Substitutions in a minibinder against an N-acetyltransferase domain-containing protein

The starting design is a largely helical minibinder of 87 residues: NQRPVPLPMALMRKLVVIFGQFEIEAEELGDEALAQIQRRMRRMVQRRMRQAGADAETVTVTADELAQMLAGLAEGIPAHAEYKRRQ

Its target is an N-acetyltransferase domain-containing protein: MEFKLITYFDESYIDSIYETYQSVGWLKHDKDKIRKIFENSTHVVFAIYDNKVIGFARALSDGVFNAAIYDVVVNKDFQNNQIGMHMLEHILKEIGSLSCIHLISTIDNLEFYQKAGFKKLKTGMVIYQDKRLTDTYTE

Structure prediction before any mutation:
């Protein structure tokens, strides 16, 4: 399957970015929030197929020591086509060598990130505002 | 020249797309030097936009940065025309 990656947020794709979030059940991401989070991210990548965004990732980095990766998402209809791994490898290359690059994975995606070289973190700490997430994902 | 120059945020959003496109086109044409210039301009524009904040109406750059952006556009335009001719 042939797709290309771009490393900048192009607002003309806002509808397909929105649809991609919707396809994986992330319903709180309205278009204004989408613009803000991608414009505030230090690194972004978007997968383009048939003139639509079908996947993306973003990161926040200080450029010195640390980065956090967020929102590695592939449109539900395009999953299992290696798009997520290509985006992840690309954004990791753009971030460069840092002391720590981390993320919080869903349980269903642990093997995906391990394949990309991530290790489980023993000292992760989180506050979730939604009690359901706290009850599900913390001890 | 470090003189501050305010530019509309809407212009900066367009410049990010333009430099990003020029970067990819230069890579596909095999012009690595041009690709690096366009990449540097895209990263500079993105950084200035982040510093201003997503809700800002203007983005302040230095006069030297504006000159660099104009030079980057001038260098990218001929390659863009060549790229389109190959399509």
């Amino acid at each position: 399957m042939e797709f290309k990656l771009i490393t900048y947020f192009d607002e003309s794709y806002i509808d397909s970015i929105y649809e991609t979030y919707q396809s994986v059940g992330w319903l709180k991401h309205d278009k204004d929030k989408i613009r803000k989070i991608f414009e505030n991210s230090t690194h972004v990548v978007f997968a383009i197929y048939d003139n639509k965004v079908i996947g993306f990732a973003r990161a926040l980095s200080d450029g010195v020591f640390n980065a956090a990766i967020y929102d590695v998402v592939v449109n539900k209809d395009f999953q299992n086509n290696q798009i997520g791994m290509h985006m992840l490898e690309h954004i990791l290359k753009e971030i460069g060598s840092l002391s720590c690059i981390h993320l919080i994975s869903t349980i269903d995606n642990l093997e995906f990130y391990q394949k990309a070289g991530f290790k489980k973190l023993k000292t992760g700490m989180v506050i979730y505002q939604d009690k359901r997430l706290t009850d599900t994902y913390t001890e | 020249n470090q003189r501050p120059v305010p530019l509309p945020m809407a212009l900066m959003r367009k410049l990010v797309v333009i430099f990003g496109q020029f970067e990819i086109e230069a890579e596909e044409l095999g012009d690595e030097a041009l690709a690096q210039i366009q990449r540097r301009m895209r990263r500079m524009v993105q950084r200035r936009m982040r510093q201003a904040g997503a809700d800002a109406e203007t983005v302040t750059v230095t006069a030297d940065e504006l000159a660099q952006m104009l030079a980057g556009l001038a260098e990218g335009i001929p390659a863009h025309a060549e790229y389109k001719r190959r399509q």

Binder helix 1 lays Val16, Val17 and Ile24 along the target stretch from Ile6 to Asp10, while its Arg13 pairs with target Glu39. Helix 2 brings Arg42, Arg43, Met49 and Arg50 to the interface, and the following loop sets Ala54 and Asp55 against target Arg35 and Lys36. All structures and changes in binding here are computed, not measured. Each trial alters the parent, meaning the best binder so far, and is compared with it.

Trial 1. Ile77Ala shortens a helix 3 residue that has no lasting contact with the target. Predicted binding is greatly reduced, and the variant has no reliable placement. Interface contacts do not explain this; the isoleucine may support the binder's own fold.

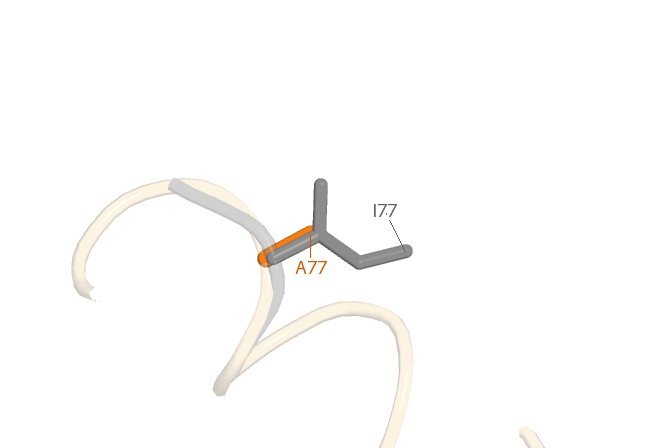
Ile77Ala overlaid on the parent's pose, with the old side chain gray and the new one orange; target residues, blue in close-ups, are too distant to appear. Here and below, any dashes link polar atoms that lie close in one sampled model; a bond that most other predictions lack is treated as absent in the text.

Trial 2. Arg13Thr + Asp55Glu alters two charged positions. Binder Arg13 forms a salt bridge with target Glu39, close to the like charge of target Arg35, and binder Asp55 pairs with target Arg35 and Lys36. The combination is expected to hurt badly. No dependable bound arrangement emerges, and this trial alone cannot divide the blame.

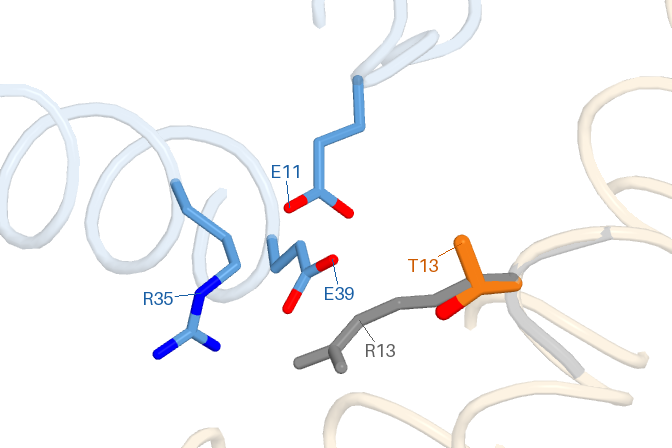
Arg13Thr overlaid on the parent's pose, with target Glu11, Arg35 and Glu39.

Trial 3. Arg13Asp reverses the charge that sits against target Glu39 and near target Arg35. It is predicted to destabilize the complex severely, leaving the binder's position uncertain. Any attraction to Arg35 is probably outweighed by losing the salt bridge and setting an acid beside Glu39.

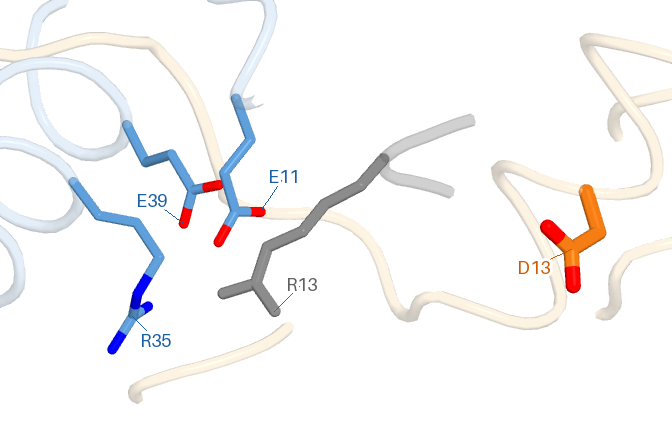
Arg13Asp overlaid on the parent's pose, with target Glu11, Arg35 and Glu39.

Trial 4. Arg13Leu + Ile24Glu makes the partner of target Glu39 nonpolar and puts a charge where isoleucine rests on target Ile6. Predicted binding falls sharply, with no clear docking mode. The lost ion pair, a carboxylate beside a hydrophobic side chain, or both could be responsible.

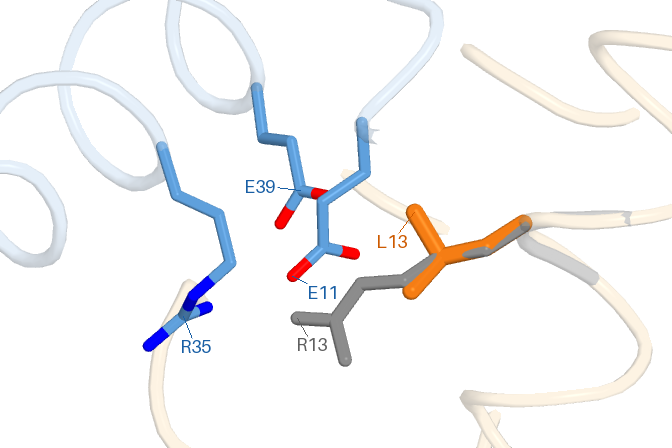
Arg13Leu overlaid on the parent's pose, with target Glu11, Arg35 and Glu39.

Trial 5. Gly20Ile + Glu23Val places branched, nonpolar side chains on helix 1, where Gly20 grazes target Tyr8 and Glu23 grazes target Thr7. The pair is expected to hurt greatly. The binder cannot be placed with confidence. Crowding of Tyr8 by the isoleucine is plausible, but that substitution is not tested alone.

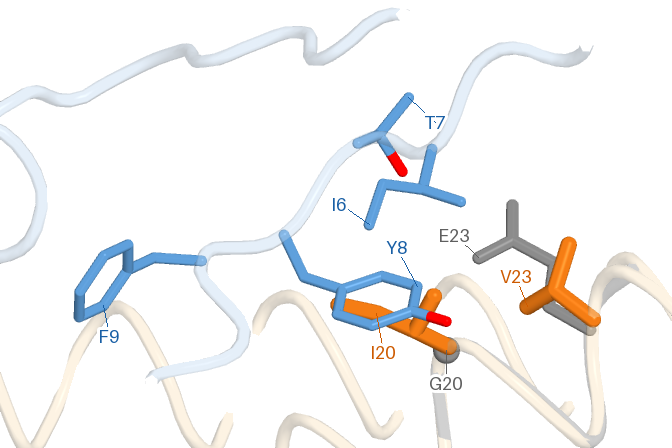
Gly20Ile + Glu23Val overlaid on the parent's pose, with target Ile6, Thr7, Tyr8 and Phe9.

Trial 6. Asp55Glu, now by itself, lengthens the loop acid that pairs with target Arg35 and Lys36. Predicted binding is greatly reduced, and no trustworthy pose results. Since the charge is kept, the site or the binder loop seems to need the shorter geometry of aspartate. This substitution could by itself account for trial 2.

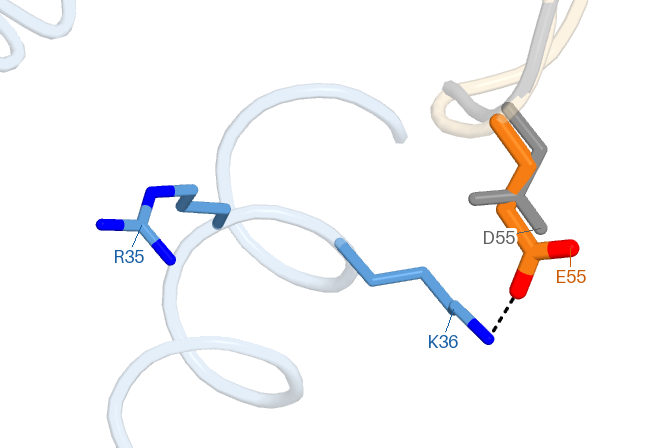
Asp55Glu with target Arg35 and Lys36.

Trial 7. Ile24Gln replaces the hydrophobic residue lying against target Ile6 with a neutral amide. Predicted binding is improved, and the variant becomes the parent. Gln24 makes only light contact with target Lys4, Leu5, Ile6 and Tyr8. A flexible polar group may suit this target strand and its backbone, though such faint contacts do not establish the reason.

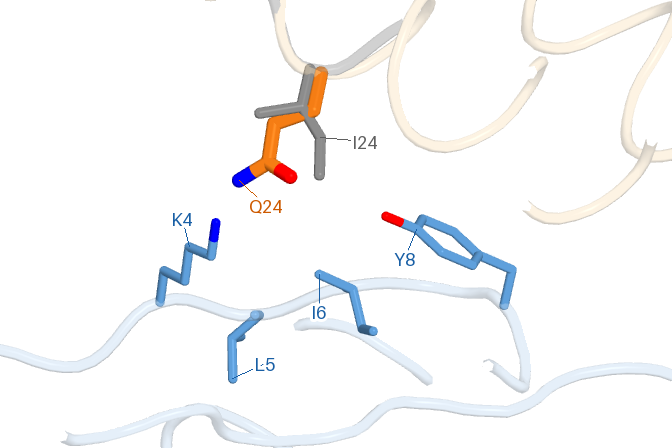
Ile24Gln with target Lys4, Leu5, Ile6 and Tyr8.

Trial 8. Val45Ala trims a helix 2 residue with no persistent target contact. Predicted binding is essentially unchanged, and the parent is kept. Alanine also stays clear of the target, so the valine's extra methyl groups appear to contribute little.

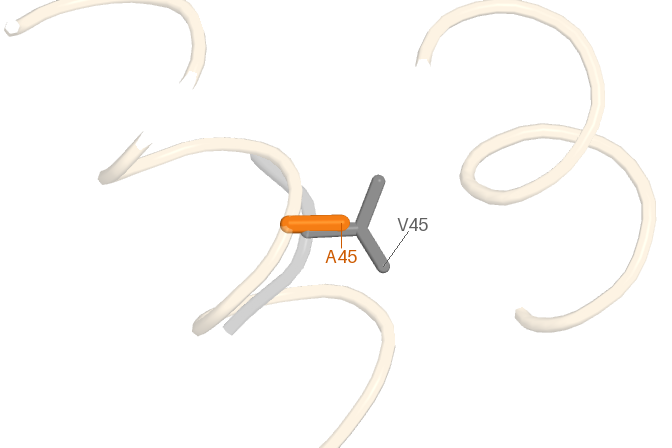
Val45Ala, with no target residue near enough to draw.

Trial 9. Val5Ile + Gln46Glu changes a binder strand residue with no regular target contact and a helix 2 residue that brushes target Thr7 and Tyr8. The pair is predicted to stabilize the complex, and both are carried forward. Ile5 remains off the interface and Glu46 only skims Tyr8, but other contacts shift. Binder Gln24 gains a hydrogen bond to the backbone of target Leu5, and binder Arg42 now bonds to target Thr7 through that residue's backbone. Binder Arg39 takes over from Arg43 in pairing with target Glu94, while binder Val17 leaves target Tyr8. The gain may come from this reseating, which cannot be assigned to either substitution.

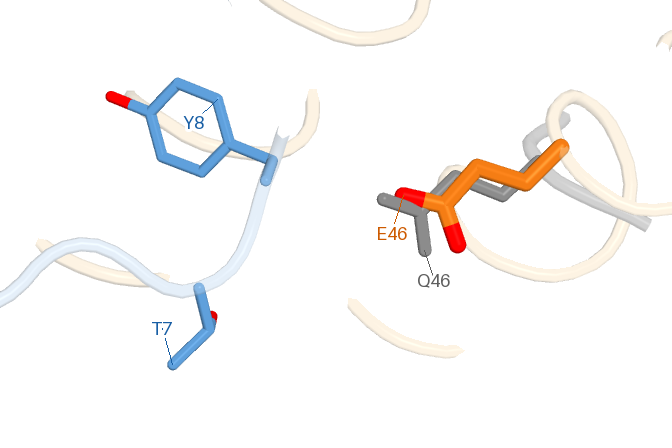
Gln46Glu with target Thr7 and Tyr8.

Trial 10. Gln68Glu adds a negative charge on helix 3, where the glutamine has no stable target partner. Predicted binding stays about the same, so the substitution is not kept. The glutamate finds no partner either, which probably explains its lack of effect.

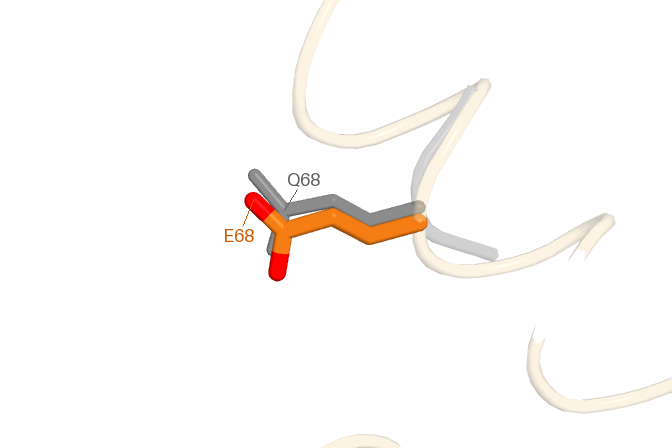
Gln68Glu, with no target residue near enough to draw.

Trial 11. Arg13Lys + Gly20Asn swaps the arginine lying against target Arg35 and Glu39 for another base, and adds a side chain beside target Tyr8. The pair is expected to hurt severely. The binder has no well-defined position despite keeping its charge. Lysine may lack the reach and hydrogen-bonding geometry of arginine, or asparagine may crowd Tyr8.

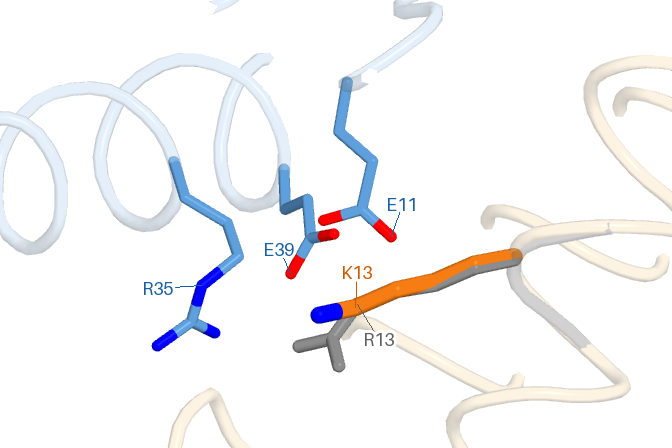
Arg13Lys overlaid on the parent's pose, with target Glu11, Arg35 and Glu39.

Trial 12. Arg42Glu reverses the charge of a residue that hydrogen-bonds to the backbone of target Thr7 and lies against target Tyr8. It is predicted to destabilize the complex greatly, and no convincing pose remains. Glutamate cannot donate that hydrogen bond and likely covers the aromatic ring less well.

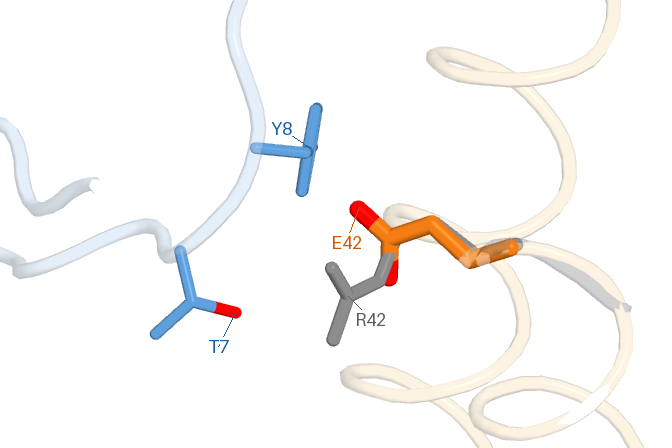
Arg42Glu overlaid on the parent's pose, with target Thr7 and Tyr8.

Trial 13. Gln21Val + Arg50Ile makes two polar positions hydrophobic. Binder Gln21 just reaches target Tyr8, while binder Arg50 rests on target Asn40 and Thr42 and hydrogen-bonds to the backbone of target Ser41. Predicted binding is reduced. Val21 still grazes Tyr8, but Ile50 keeps only the Thr42 contact. The losses at position 50 are the likelier cause, although the two changes are not separated.

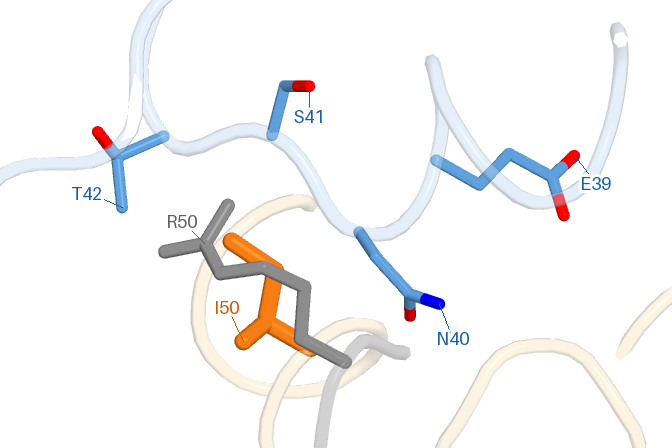
Arg50Ile with target Glu39, Asn40, Ser41 and Thr42.

Trial 14. Arg13Met puts a long, uncharged side chain in place of the one salt-bridged to target Glu39. It is expected to hurt a great deal. Met13 settles against target Glu11 instead, and binder Ala54 loses its backbone hydrogen bond with target Arg35. Length without charge appears insufficient here.

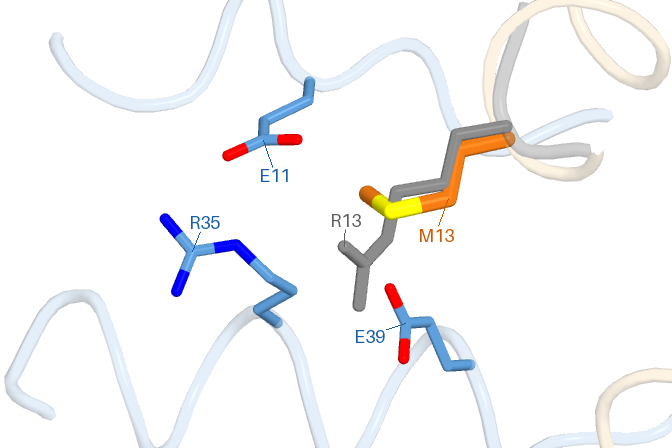
Arg13Met with target Glu11, Arg35 and Glu39.

Trial 15. Arg43Trp + Glu46Lys replaces an arginine bonded to the backbone of target Thr42 and an acid at the edge of target Tyr8. Predicted binding is greatly reduced. Yet Trp43 lies against target Thr42 and His43, and Lys46 touches Thr42 and hydrogen-bonds to the backbone of target Phe38 and Ser41. Binder Val17 regains target Tyr8, and binder Arg42 pairs with target Glu94, which now also lies near the like charge of binder Glu23. That repulsion or a less favorable seating may outweigh the added contacts, but the cause is unclear.

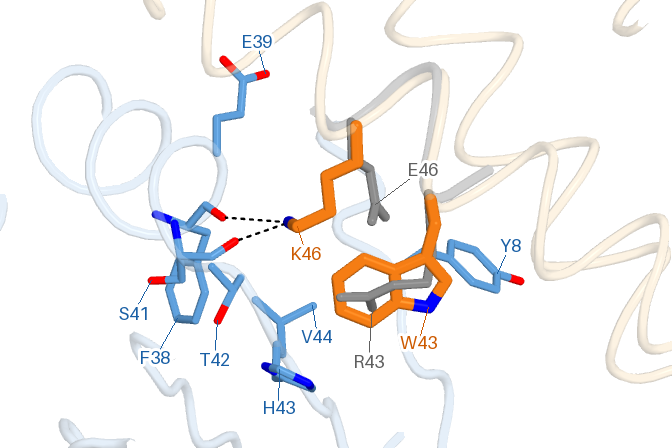
Arg43Trp + Glu46Lys with target residues including Tyr8, Phe38, Ser41, Thr42 and His43.

Trial 16. Met9Arg introduces a positive charge on helix 1, where methionine makes no sustained target contact. It is expected to help, and the variant becomes the parent. Arg9, one turn from binder Arg13, forms its own salt bridge with target Glu39. Binder Gln24 and Met49 now rest on target Ile6 and Glu39 respectively, and binder Arg43 hydrogen-bonds to target His43. Target Arg35 loses its packing with Arg13 and its hydrogen bond with binder Ala54. The added ion pair is the likeliest source of the gain.

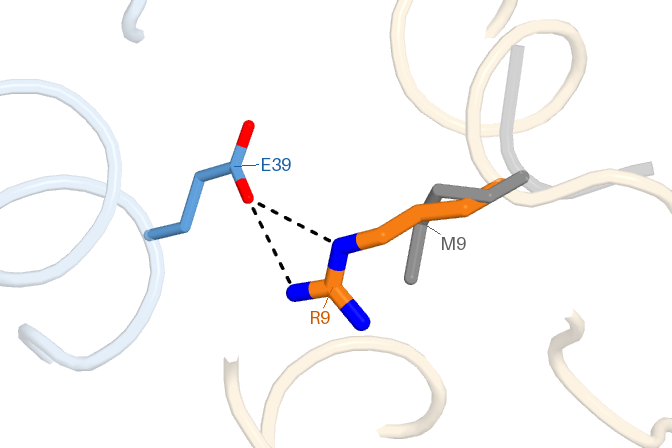
Met9Arg with target Glu39.

Trial 17. Arg13Leu + Glu46Gln neutralizes an arginine paired with target Glu39 and restores the amide beside target Thr7 and Tyr8. The pair is predicted to destabilize the complex severely, with no reliable placement. Binder Arg9 may be unable to stand in for Arg13, though the reversion at position 46 could also contribute.

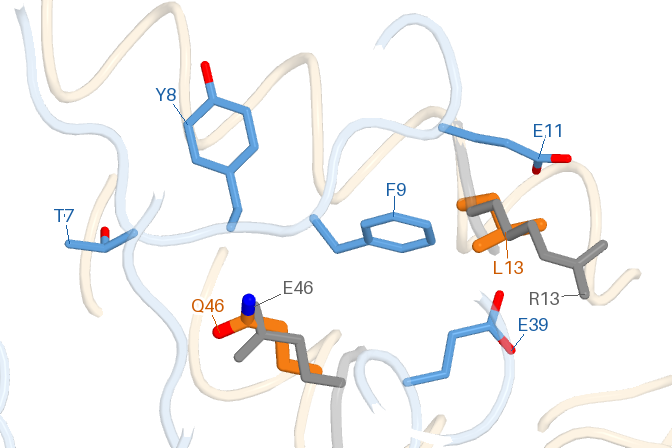
Arg13Leu + Glu46Gln overlaid on the parent's pose, with target Thr7, Tyr8, Phe9, Glu11 and Glu39.

Trial 18. Gly20Ser adds a small polar side chain where helix 1 lightly meets target Tyr8. Predicted binding drops steeply, and the bound arrangement becomes uncertain. There may be no room for any side chain here, which would also fit the isoleucine and asparagine variants of trials 5 and 11.

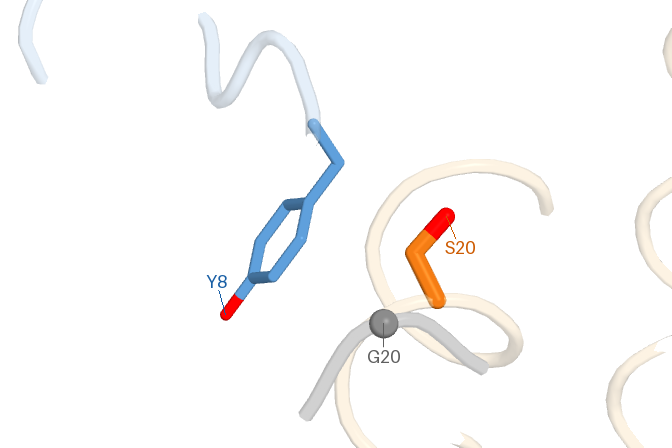
Gly20Ser overlaid on the parent's pose, with target Tyr8.

Trial 19. Arg13Val puts a short, branched residue in place of the arginine that shares target Glu39 with binder Arg9. It is expected to hurt greatly. Val13 only brushes target Glu11. Binder Gln24 loses its hold on target Leu5 and Ile6, and binder Met49 leaves Glu39, while binder Arg50 moves against Glu39 and bonds to the backbone of target Ser41. These distant changes suggest that Arg13 helps position the whole binder.

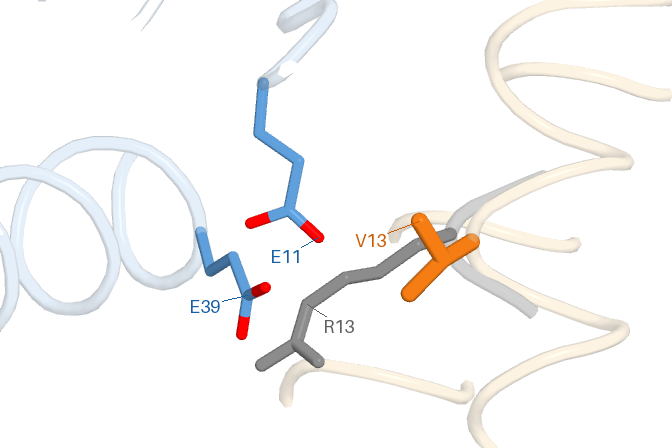
Arg13Val with target Glu11 and Glu39.

The best design comes from trial 16 and carries Val5Ile + Met9Arg + Ile24Gln + Gln46Glu. Its predicted binding is greatly improved over the start, and its interface is modelled with confidence.

Final sequence: NQRPIPLPRALMRKLVVIFGQFEQEAEELGDEALAQIQRRMRRMVERRMRQAGADAETVTVTADELAQMLAGLAEGIPAHAEYKRRQ

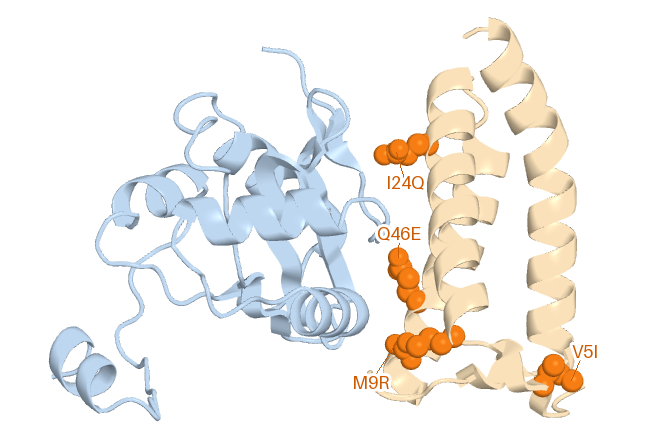
The whole final complex, with the target pale blue, the binder pale orange and the side chains that differ from the start as orange spheres.

The predictions favor a binder that offers arginines to this target's acids and backbone. Arg13 against target Glu39 is the best-supported requirement: aspartate, methionine and valine each sharply reduce predicted binding, whereas adding Arg9 beside it is expected to help. On helix 2, they favor Arg42 at target Thr7 and Tyr8. Binder Arg43 at target Thr42 and His43, and Arg50 at target Asn40 and Thr42, also seem worth keeping, though each is changed only in a pair. Binder Arg39 supplies the salt bridge to target Glu94.

Elsewhere on the binder, the predictions favor glycine at position 20 beside target Tyr8, a neutral amide at 24 beside target Leu5 and Ile6, and the short acid Asp55 at target Lys36. Ile5 and Glu46 are supported only together. The changes to avoid are removing or reversing the interface arginines' charges, adding bulk at position 20, lengthening Asp55, and cutting Ile77 down to alanine even though it lies off the interface.